# Reading an M15 metallopeptidase surface through a minibinder

The surface this binder covers on its target, an M15 family metallopeptidase from Micrococcaceae, combines a helical stretch bearing tyrosine and leucines with neighbouring loops that offer acidic side chains and backbone hydrogen-bonding groups. The 75-residue minibinder lays two helices across it.

Target sequence: MLRQSNGKVSSSMLAAVPWDKEKTLIAAPAVKDLTRLNTAFKKQFGKNLDIDLAYRTLDTQKYLYAELGSYIAAKPGTSNHGWGLAIDVPETYDYSFRGKYYKWLKANSHKYNWTHRKNLEEYRSDGSKNPYAEAWHFEYTGK

Starting binder: MTEKQRFRKRRLFNKLVNALERLANLGKHKDAETVARFARRVHNDEVDIDEAEYFLEDDVFHVKLDGVWYRFNLQ

Modelled complex:
Amino acid sequence: MLRQSNGKVSSSMLAAVPWDKEKTLIAAPAVKDLTRLNTAFKKQFGKNLDIDLAYRTLDTQKYLYAELGSYIAAKPGTSNHGWGLAIDVPETYDYSFRGKYYKWLKANSHKYNWTHRKNLEEYRSDGSKNPYAEAWHFEYTGK
Amino acid sequence: MTEKQRFRKRRLFNKLVNALERLANLGKHKDAETVARFARRVHNDEVDIDEAEYFLEDDVFHVKLDGVWYRFNLQ
């Protein structure tokens, strides 16, 4: 991990998410804790945690940036997805700020070294609406 | 746009990004560019999201946009 670059992580340092039908990749050190989070999520809701996006290569970041620009897509080389240390869950009602999956993940994911960052919350500390809010993005905080 | 349409749009966009990732990794740059343009069209509301369909079967990504099926070999 430390000897890699954003979006060019060696395949030996990546692993497939075991329950994910599309075998989405994340950083190998994060798999055990994501599996623990999934076990708890499954106990609570009777289903596996859904994952839409995870590891993103530099080439993919460049294609998206070329078509969508910096306003929509993260600049190449700047996304935690490029380290395999971020996942995006689906953008559905249950995973939205109003949904039971988001609420549970927000309250519990830290127990398993996964976090939804404060600067992605629906409202800022002063109560104003956060224009950068993202309910779906969770990041690995383990070592 | 309805909440249901917004969710469908976001899901399709993410599926296109996943396909793009696999095409880029295979060196299929022309197909990757095409899928990236599809992602732009979906993002910019340039497709009928209610009629859009997609599925992955035998490592072929199928997507229907505005009545036309496109296929991308991801292997």

All structures and outcomes here come from computation, with nothing measured in the laboratory. Each candidate carries replacements in the binder and is compared with the template, meaning the best design so far.

## N25T

Would swapping the starting design for the N25T candidate improve our hit against the target? Yes, the predicted improvement is large.

Position 25, on the binder's first helix, only grazes the target's T57, whether it holds asparagine or threonine. The contacts do not explain the gain. N25T enters the template.

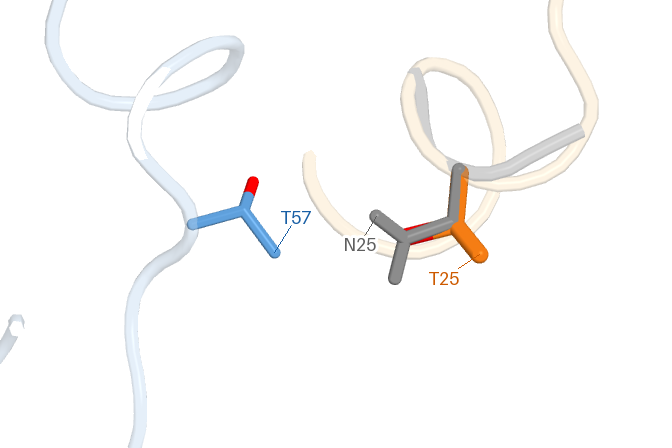
N25T beside the target's T57, with the old side chain in gray, the new one in orange and target residues in blue. In every panel, a dashed line is a polar contact in that particular model; a bond that most other predictions lack is treated as absent in the text.

## R40P/H43K

Could R40P/H43K weaken the interaction with the target? Yes, it is predicted to weaken it severely.

On the binder's second helix, R40 lies against the target's E67 and L68 and forms a salt bridge with E67, while H43 meets L68 and I72. The candidate has no reliably modelled placement. Proline removes the charge and lacks the backbone NH that a helix uses for hydrogen bonding, making it a plausible culprit, although H43K may contribute. The template stays.

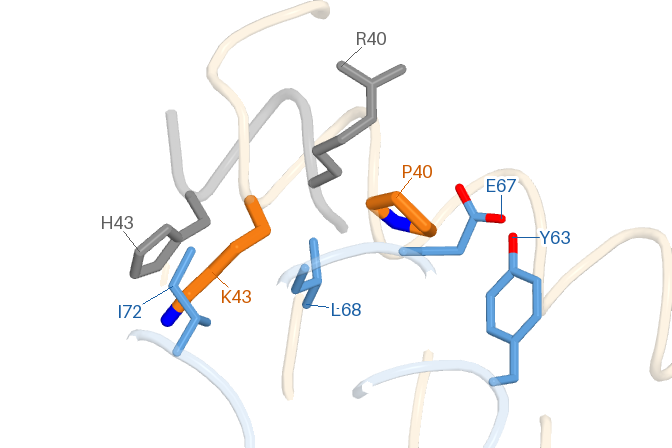
R40P/H43K with the target's Y63, E67, L68 and I72.

## L20M/A36K

What binding outcome should we expect from L20M/A36K? The prediction is greatly impaired binding.

The binder's L20, on the first helix, nestles among the target's T60, Y63 and L64, and A36 reaches Y63 from the second helix. After the replacements, the complex cannot be modelled with confidence. Methionine may fit less snugly than branched leucine, or a long, charged lysine may crowd the space alanine occupies. Neither is kept.

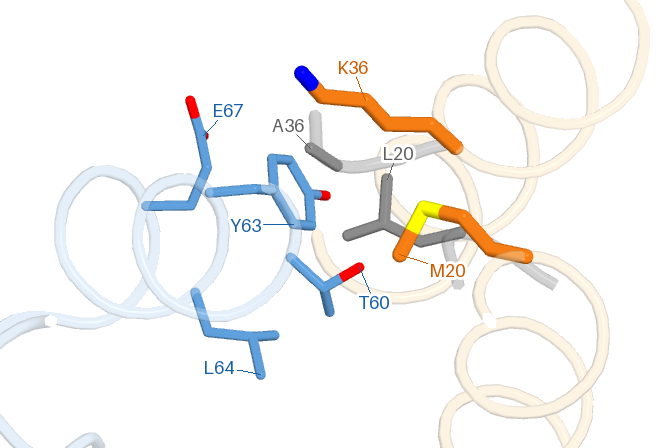
L20M/A36K with the target's T60, Y63, L64 and E67.

## E33Q

How does E33Q change affinity for the target? It probably leaves the predicted affinity about where it is.

Glutamate and glutamine at this second-helix position both rest against the target's Y63, suggesting that the contact does not need a charge. The binder's R37 gains a salt bridge with the target's E67, with no evident overall benefit. The template retains E33.

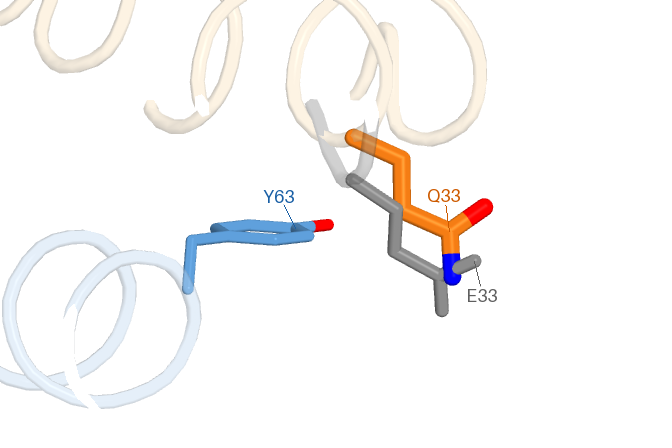
E33Q beside the target's Y63.

## F13R

Would the F13R candidate make a better hit than the template? No, it is a predicted setback.

F13, on the binder's first helix, makes a hydrophobic contact with the target's L68. Arginine gives that up for a salt bridge with the target's E91. An exposed ion pair competes with water and may not repay the loss of nonpolar contact, especially as the binder's R10 already pairs with E91. F13 stays.

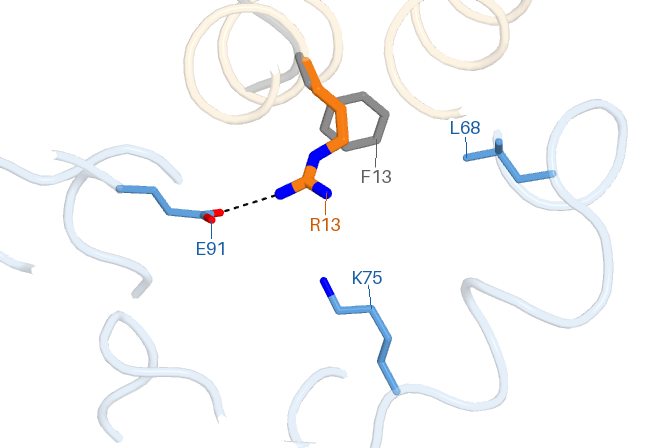
F13R with the target's L68, K75 and E91.

## R11K/A36V

Could R11K/A36V loosen the binder's hold? That is unlikely, as the pair is predicted to strengthen it.

On the first helix, lysine preserves R11's salt bridge with the target's D52 but gives up its contact with P90. On the second, A36 touches only the target's Y63, whereas valine also reaches L64 and E67. The binder's H43 loses touch with the target's L68. Fuller packing by a compact hydrophobic side chain is an appealing explanation, but the two replacements arrive together and neither can take sole credit. Both join the template.

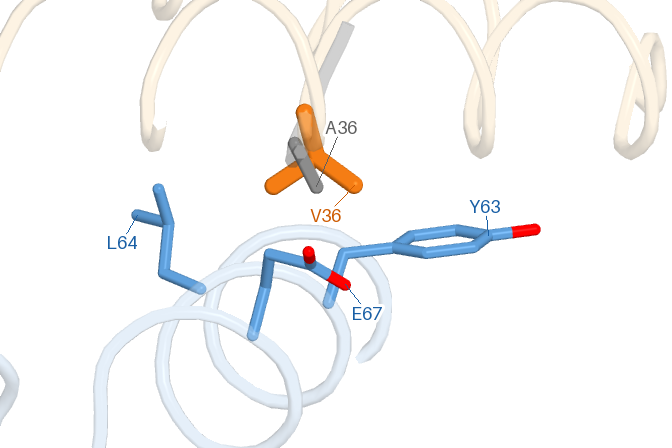
A36V with the target's Y63, L64 and E67.

## V17A

How would you characterise binding after V17A? It is predicted to be badly impaired.

V17, on the binder's first helix, sits against the target's L53 and L64. With alanine there, no dependable binding arrangement emerges. Removing valine's two methyl groups probably leaves a gap between the leucines, and since this is the only change, it marks position 17 as sensitive. The template keeps valine.

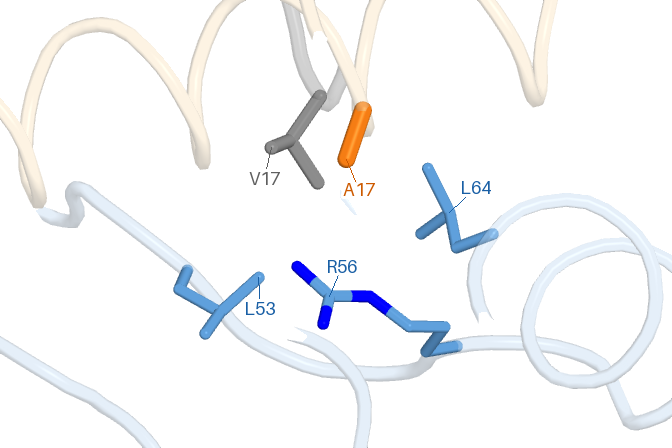
V17A with the target's L53, R56 and L64.

## F7H/N18V

What does F7H/N18V do to affinity? It probably lowers it, and the computed drop is large.

Both positions lie on the binder's first helix. F7 spreads across the target's E91, T92 and Y93, while the smaller, more polar histidine reaches only T92. N18 hydrogen-bonds to the target's E22 and the backbone of D52. Valine's side chain cannot do this and merely brushes E22, D52 and L53. The binder's E21 also loses contact with the target's R56. Lost packing and lost hydrogen bonds could both matter, and the pair is dropped.

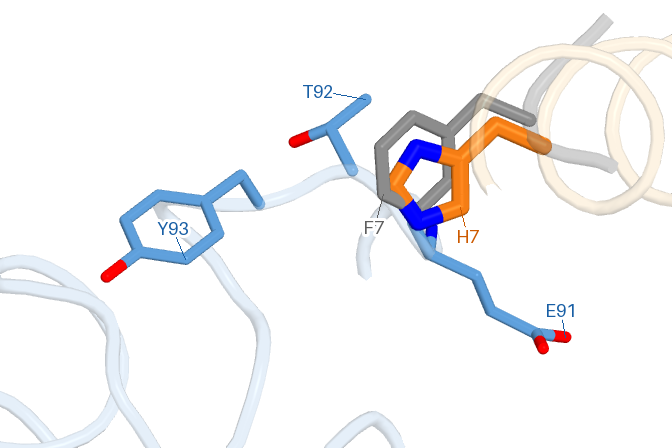
F7H with the target's E91, T92 and Y93.

## L20W/R37N

Would trading the template for L20W/R37N improve our hit? No, the predicted setback is severe.

In the template, the binder's L20 fits against the target's T60, Y63 and L64, and R37 on the second helix leans on E67. The candidate's position on the target is too uncertain to read contacts from. Tryptophan may be too bulky for leucine's space, though asparagine also removes length and positive charge beside an acidic residue. The template is unchanged.

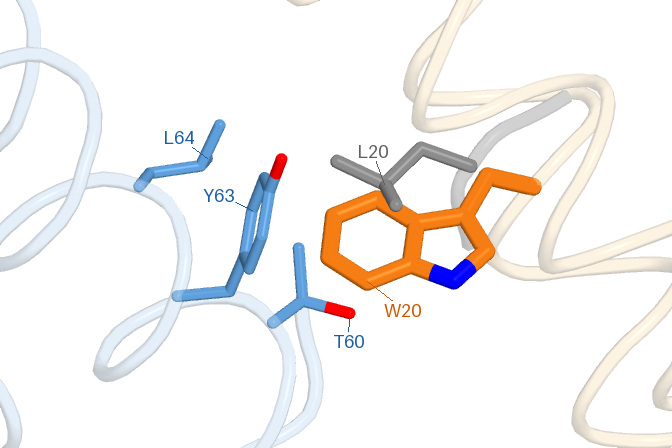
L20W with the target's T60, Y63 and L64.

## E21Q

Might E21Q weaken the interaction? Probably not, since the modelled interaction is stronger.

E21, on the binder's first helix, lies along the target's R56, T57 and T60, hydrogen-bonding to both threonines and to the backbone of T57. Glutamine keeps all of this and adds a hydrogen bond to the backbone of the target's Y55. Its amide can donate to a backbone carbonyl, which a charged glutamate cannot, and this likely accounts for the gain. E21Q is carried forward.

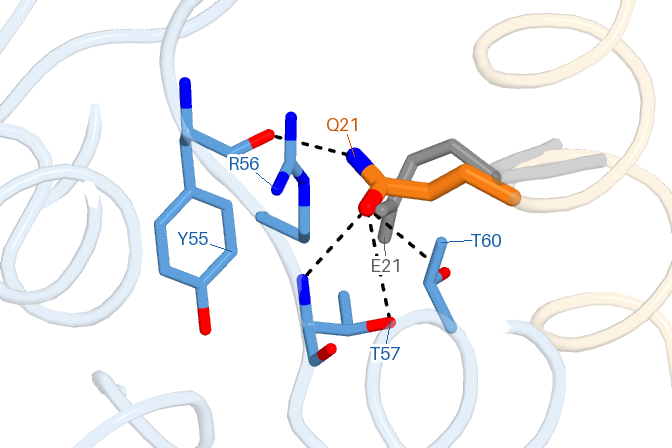
E21Q with the target's Y55, R56, T57 and T60.

## V17D/A24K

What is the binding outcome of V17D/A24K? Binding is predicted to suffer heavily.

On the binder's first helix, V17 contacts the target's L53 and L64, and A24 sits against Y63. With both replaced, the model finds no trustworthy fit. Aspartate would put a charge between leucines, at a position that already responds poorly to alanine, and lysine may add crowding near the tyrosine. Neither enters the template.

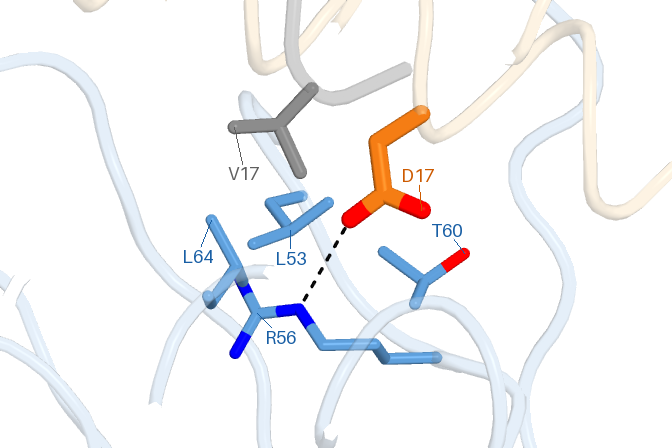
V17D with the target's L53, R56, T60 and L64.

## F7Y/K11R

How does affinity respond to F7Y/K11R? The predicted affinity stays about the same.

Tyrosine covers the target's E91, T92 and Y93 just as the binder's F7 does. Arginine, restored at position 11, keeps the salt bridge with the target's D52 and shifts its packing from D52 to P90 and T92. An aromatic ring and a positive charge are both preserved, which probably explains the even result. The template keeps F7 and K11.

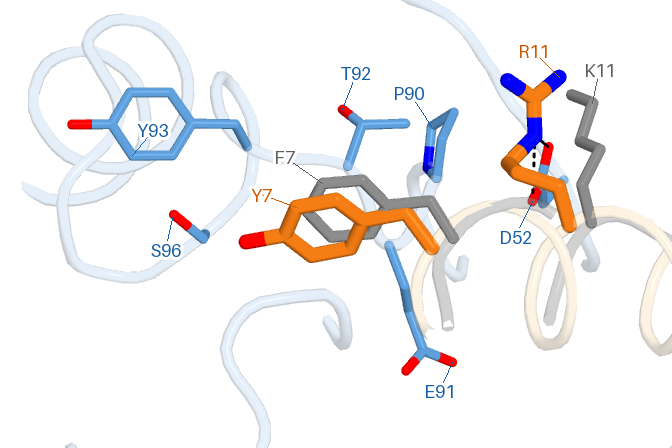
F7Y/K11R with the target's D52, P90, E91, T92, Y93 and S96.

## L20F

Would adopting L20F give us a better hit? No, it is computed to be a major setback.

The binder's L20 contacts the target's T60, Y63 and L64, but phenylalanine retains only T60. Elsewhere, the binder's N14 loses its packing against the target's D52, V17 parts from L53, and Q21 loses a hydrogen bond to T57. New contacts from the binder's F13 to the target's L64, and from the V36 backbone to Y63, do not compensate.

The rigid ring appears to unsettle the surrounding interface. Considering the methionine and tryptophan candidates too, this site seems to select for shape as well as hydrophobicity. L20 stays.

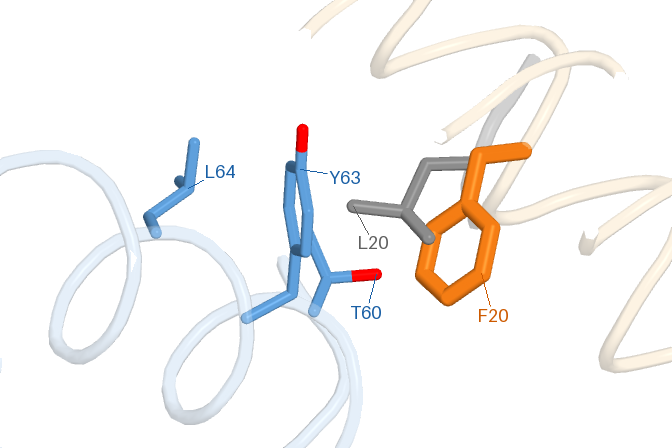
L20F with the target's T60, Y63 and L64.

## E33H

Could E33H weaken binding? It seems unlikely, as predicted binding remains similar.

In the current template, the binder's E33 only skims the target's Y63. Histidine makes fuller contact, yet brings no clear gain. As with glutamine, the result suggests a tolerant position that contributes little. E33 remains.

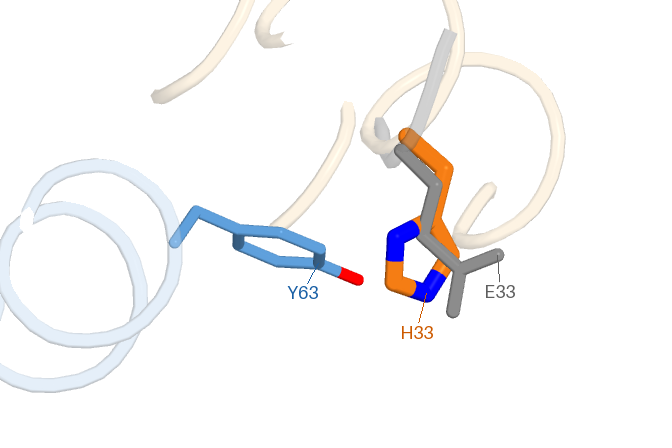
E33H beside the target's Y63.

## N14M/E33W

How should we describe binding with N14M/E33W? In the prediction, it is strongly impaired.

N14, on the binder's first helix, touches the target's D52 and L53 and hydrogen-bonds to D52. Methionine keeps the packing but loses that bond. Tryptophan at position 33 rests on the target's Y63 and A66, and the binder's R37 gains a salt bridge with E67. Meanwhile, the binder's V17 loses the target's L53, and Q21 loses a hydrogen bond to T57.

The tolerance seen at position 33 casts suspicion on N14M, but tryptophan is much larger than glutamine or histidine and cannot be cleared. Both are left out.

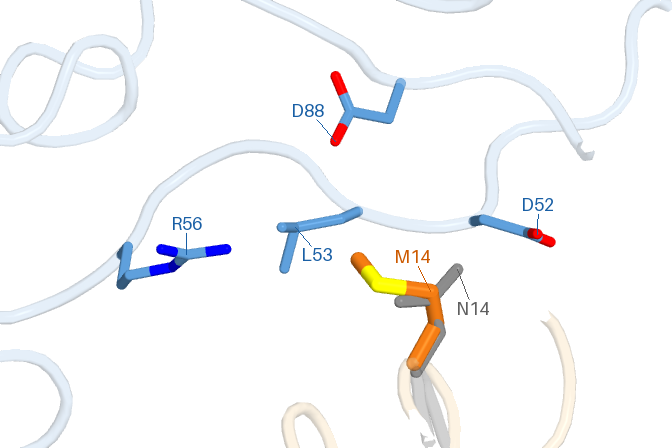
N14M with the target's D52, L53, R56 and D88.

## F7Y/N14R

Which way does F7Y/N14R move affinity? It probably lowers the predicted affinity.

Tyrosine at binder position 7 keeps the target's E91 and T92 but this time misses Y93. Arginine at position 14 still touches the target's D52 and L53 and also reaches E91. In place of asparagine's hydrogen bond to D52, it forms salt bridges with D52, D88 and E91 and a hydrogen bond to the V89 backbone.

These added contacts do not explain a decline. Stripping water from so many charged groups may be costly, or the lost Y93 contact may matter. The template stands.

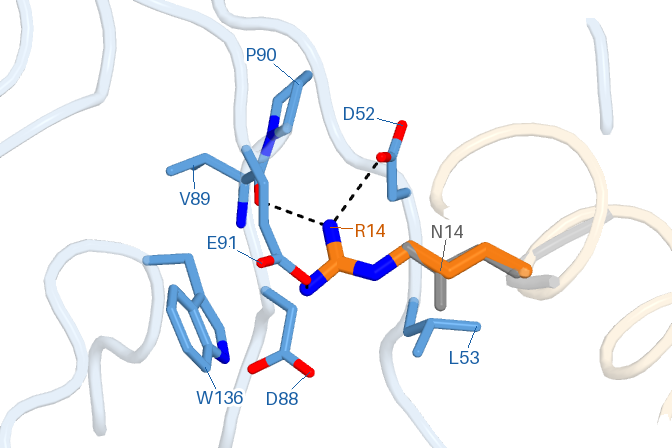
N14R with the target's D52, L53, D88, V89, P90, E91 and W136.

## What this target wants from a binder

The best design carries R11K/E21Q/N25T/A36V. Its interface is modelled with confidence, and it is predicted to bind far better than the starting design.

Final binder: MTEKQRFRKRKLFNKLVNALQRLATLGKHKDAETVVRFARRVHNDEVDIDEAEYFLEDDVFHVKLDGVWYRFNLQ

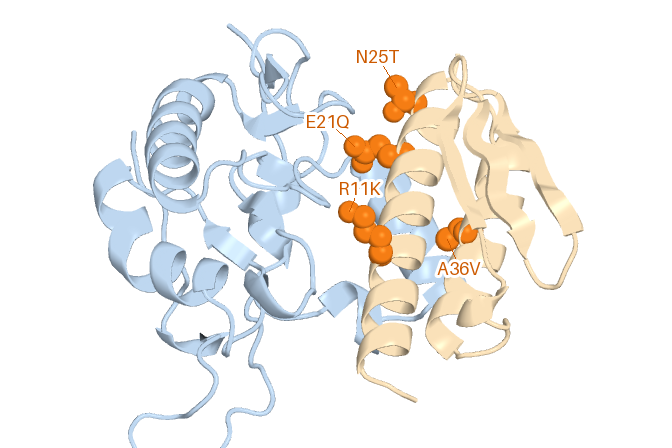
The final complex, with the target in pale blue, the binder in pale orange and the side chains that differ from the start as orange spheres.

The predictions favor a closely fitted hydrophobic centre. The clearest evidence is for the binder's V17 against the target's L53 and L64, L20 against T60, Y63 and L64, and F13 against L68. Valine at binder position 36 extends this patch, though its benefit is seen only together with R11K.

Toward the target's loops, they favor neutral amides on the binder: Q21 for the Y55 and T57 backbone and the nearby threonine side chains and, on evidence from paired replacements, N14 and N18 near D52. The better designs also retain phenylalanine or tyrosine at position 7, over the target's E91 to Y93, and positive side chains at 10, 11, 15 and 40, facing its E91, D52, E22 and E67 respectively. Threonine is preferred to asparagine at binder position 25 for reasons the contacts leave open, while position 33 accepts glutamate, glutamine or histidine.

The predictions argue against shrinking V17, putting an aromatic ring at 20, or trading F13 for arginine. Paired replacements also counsel against charges at 17, 24 or 36 and proline at 40. On this surface, an extra salt bridge is no assurance of better predicted binding, particularly when it comes at the expense of close packing.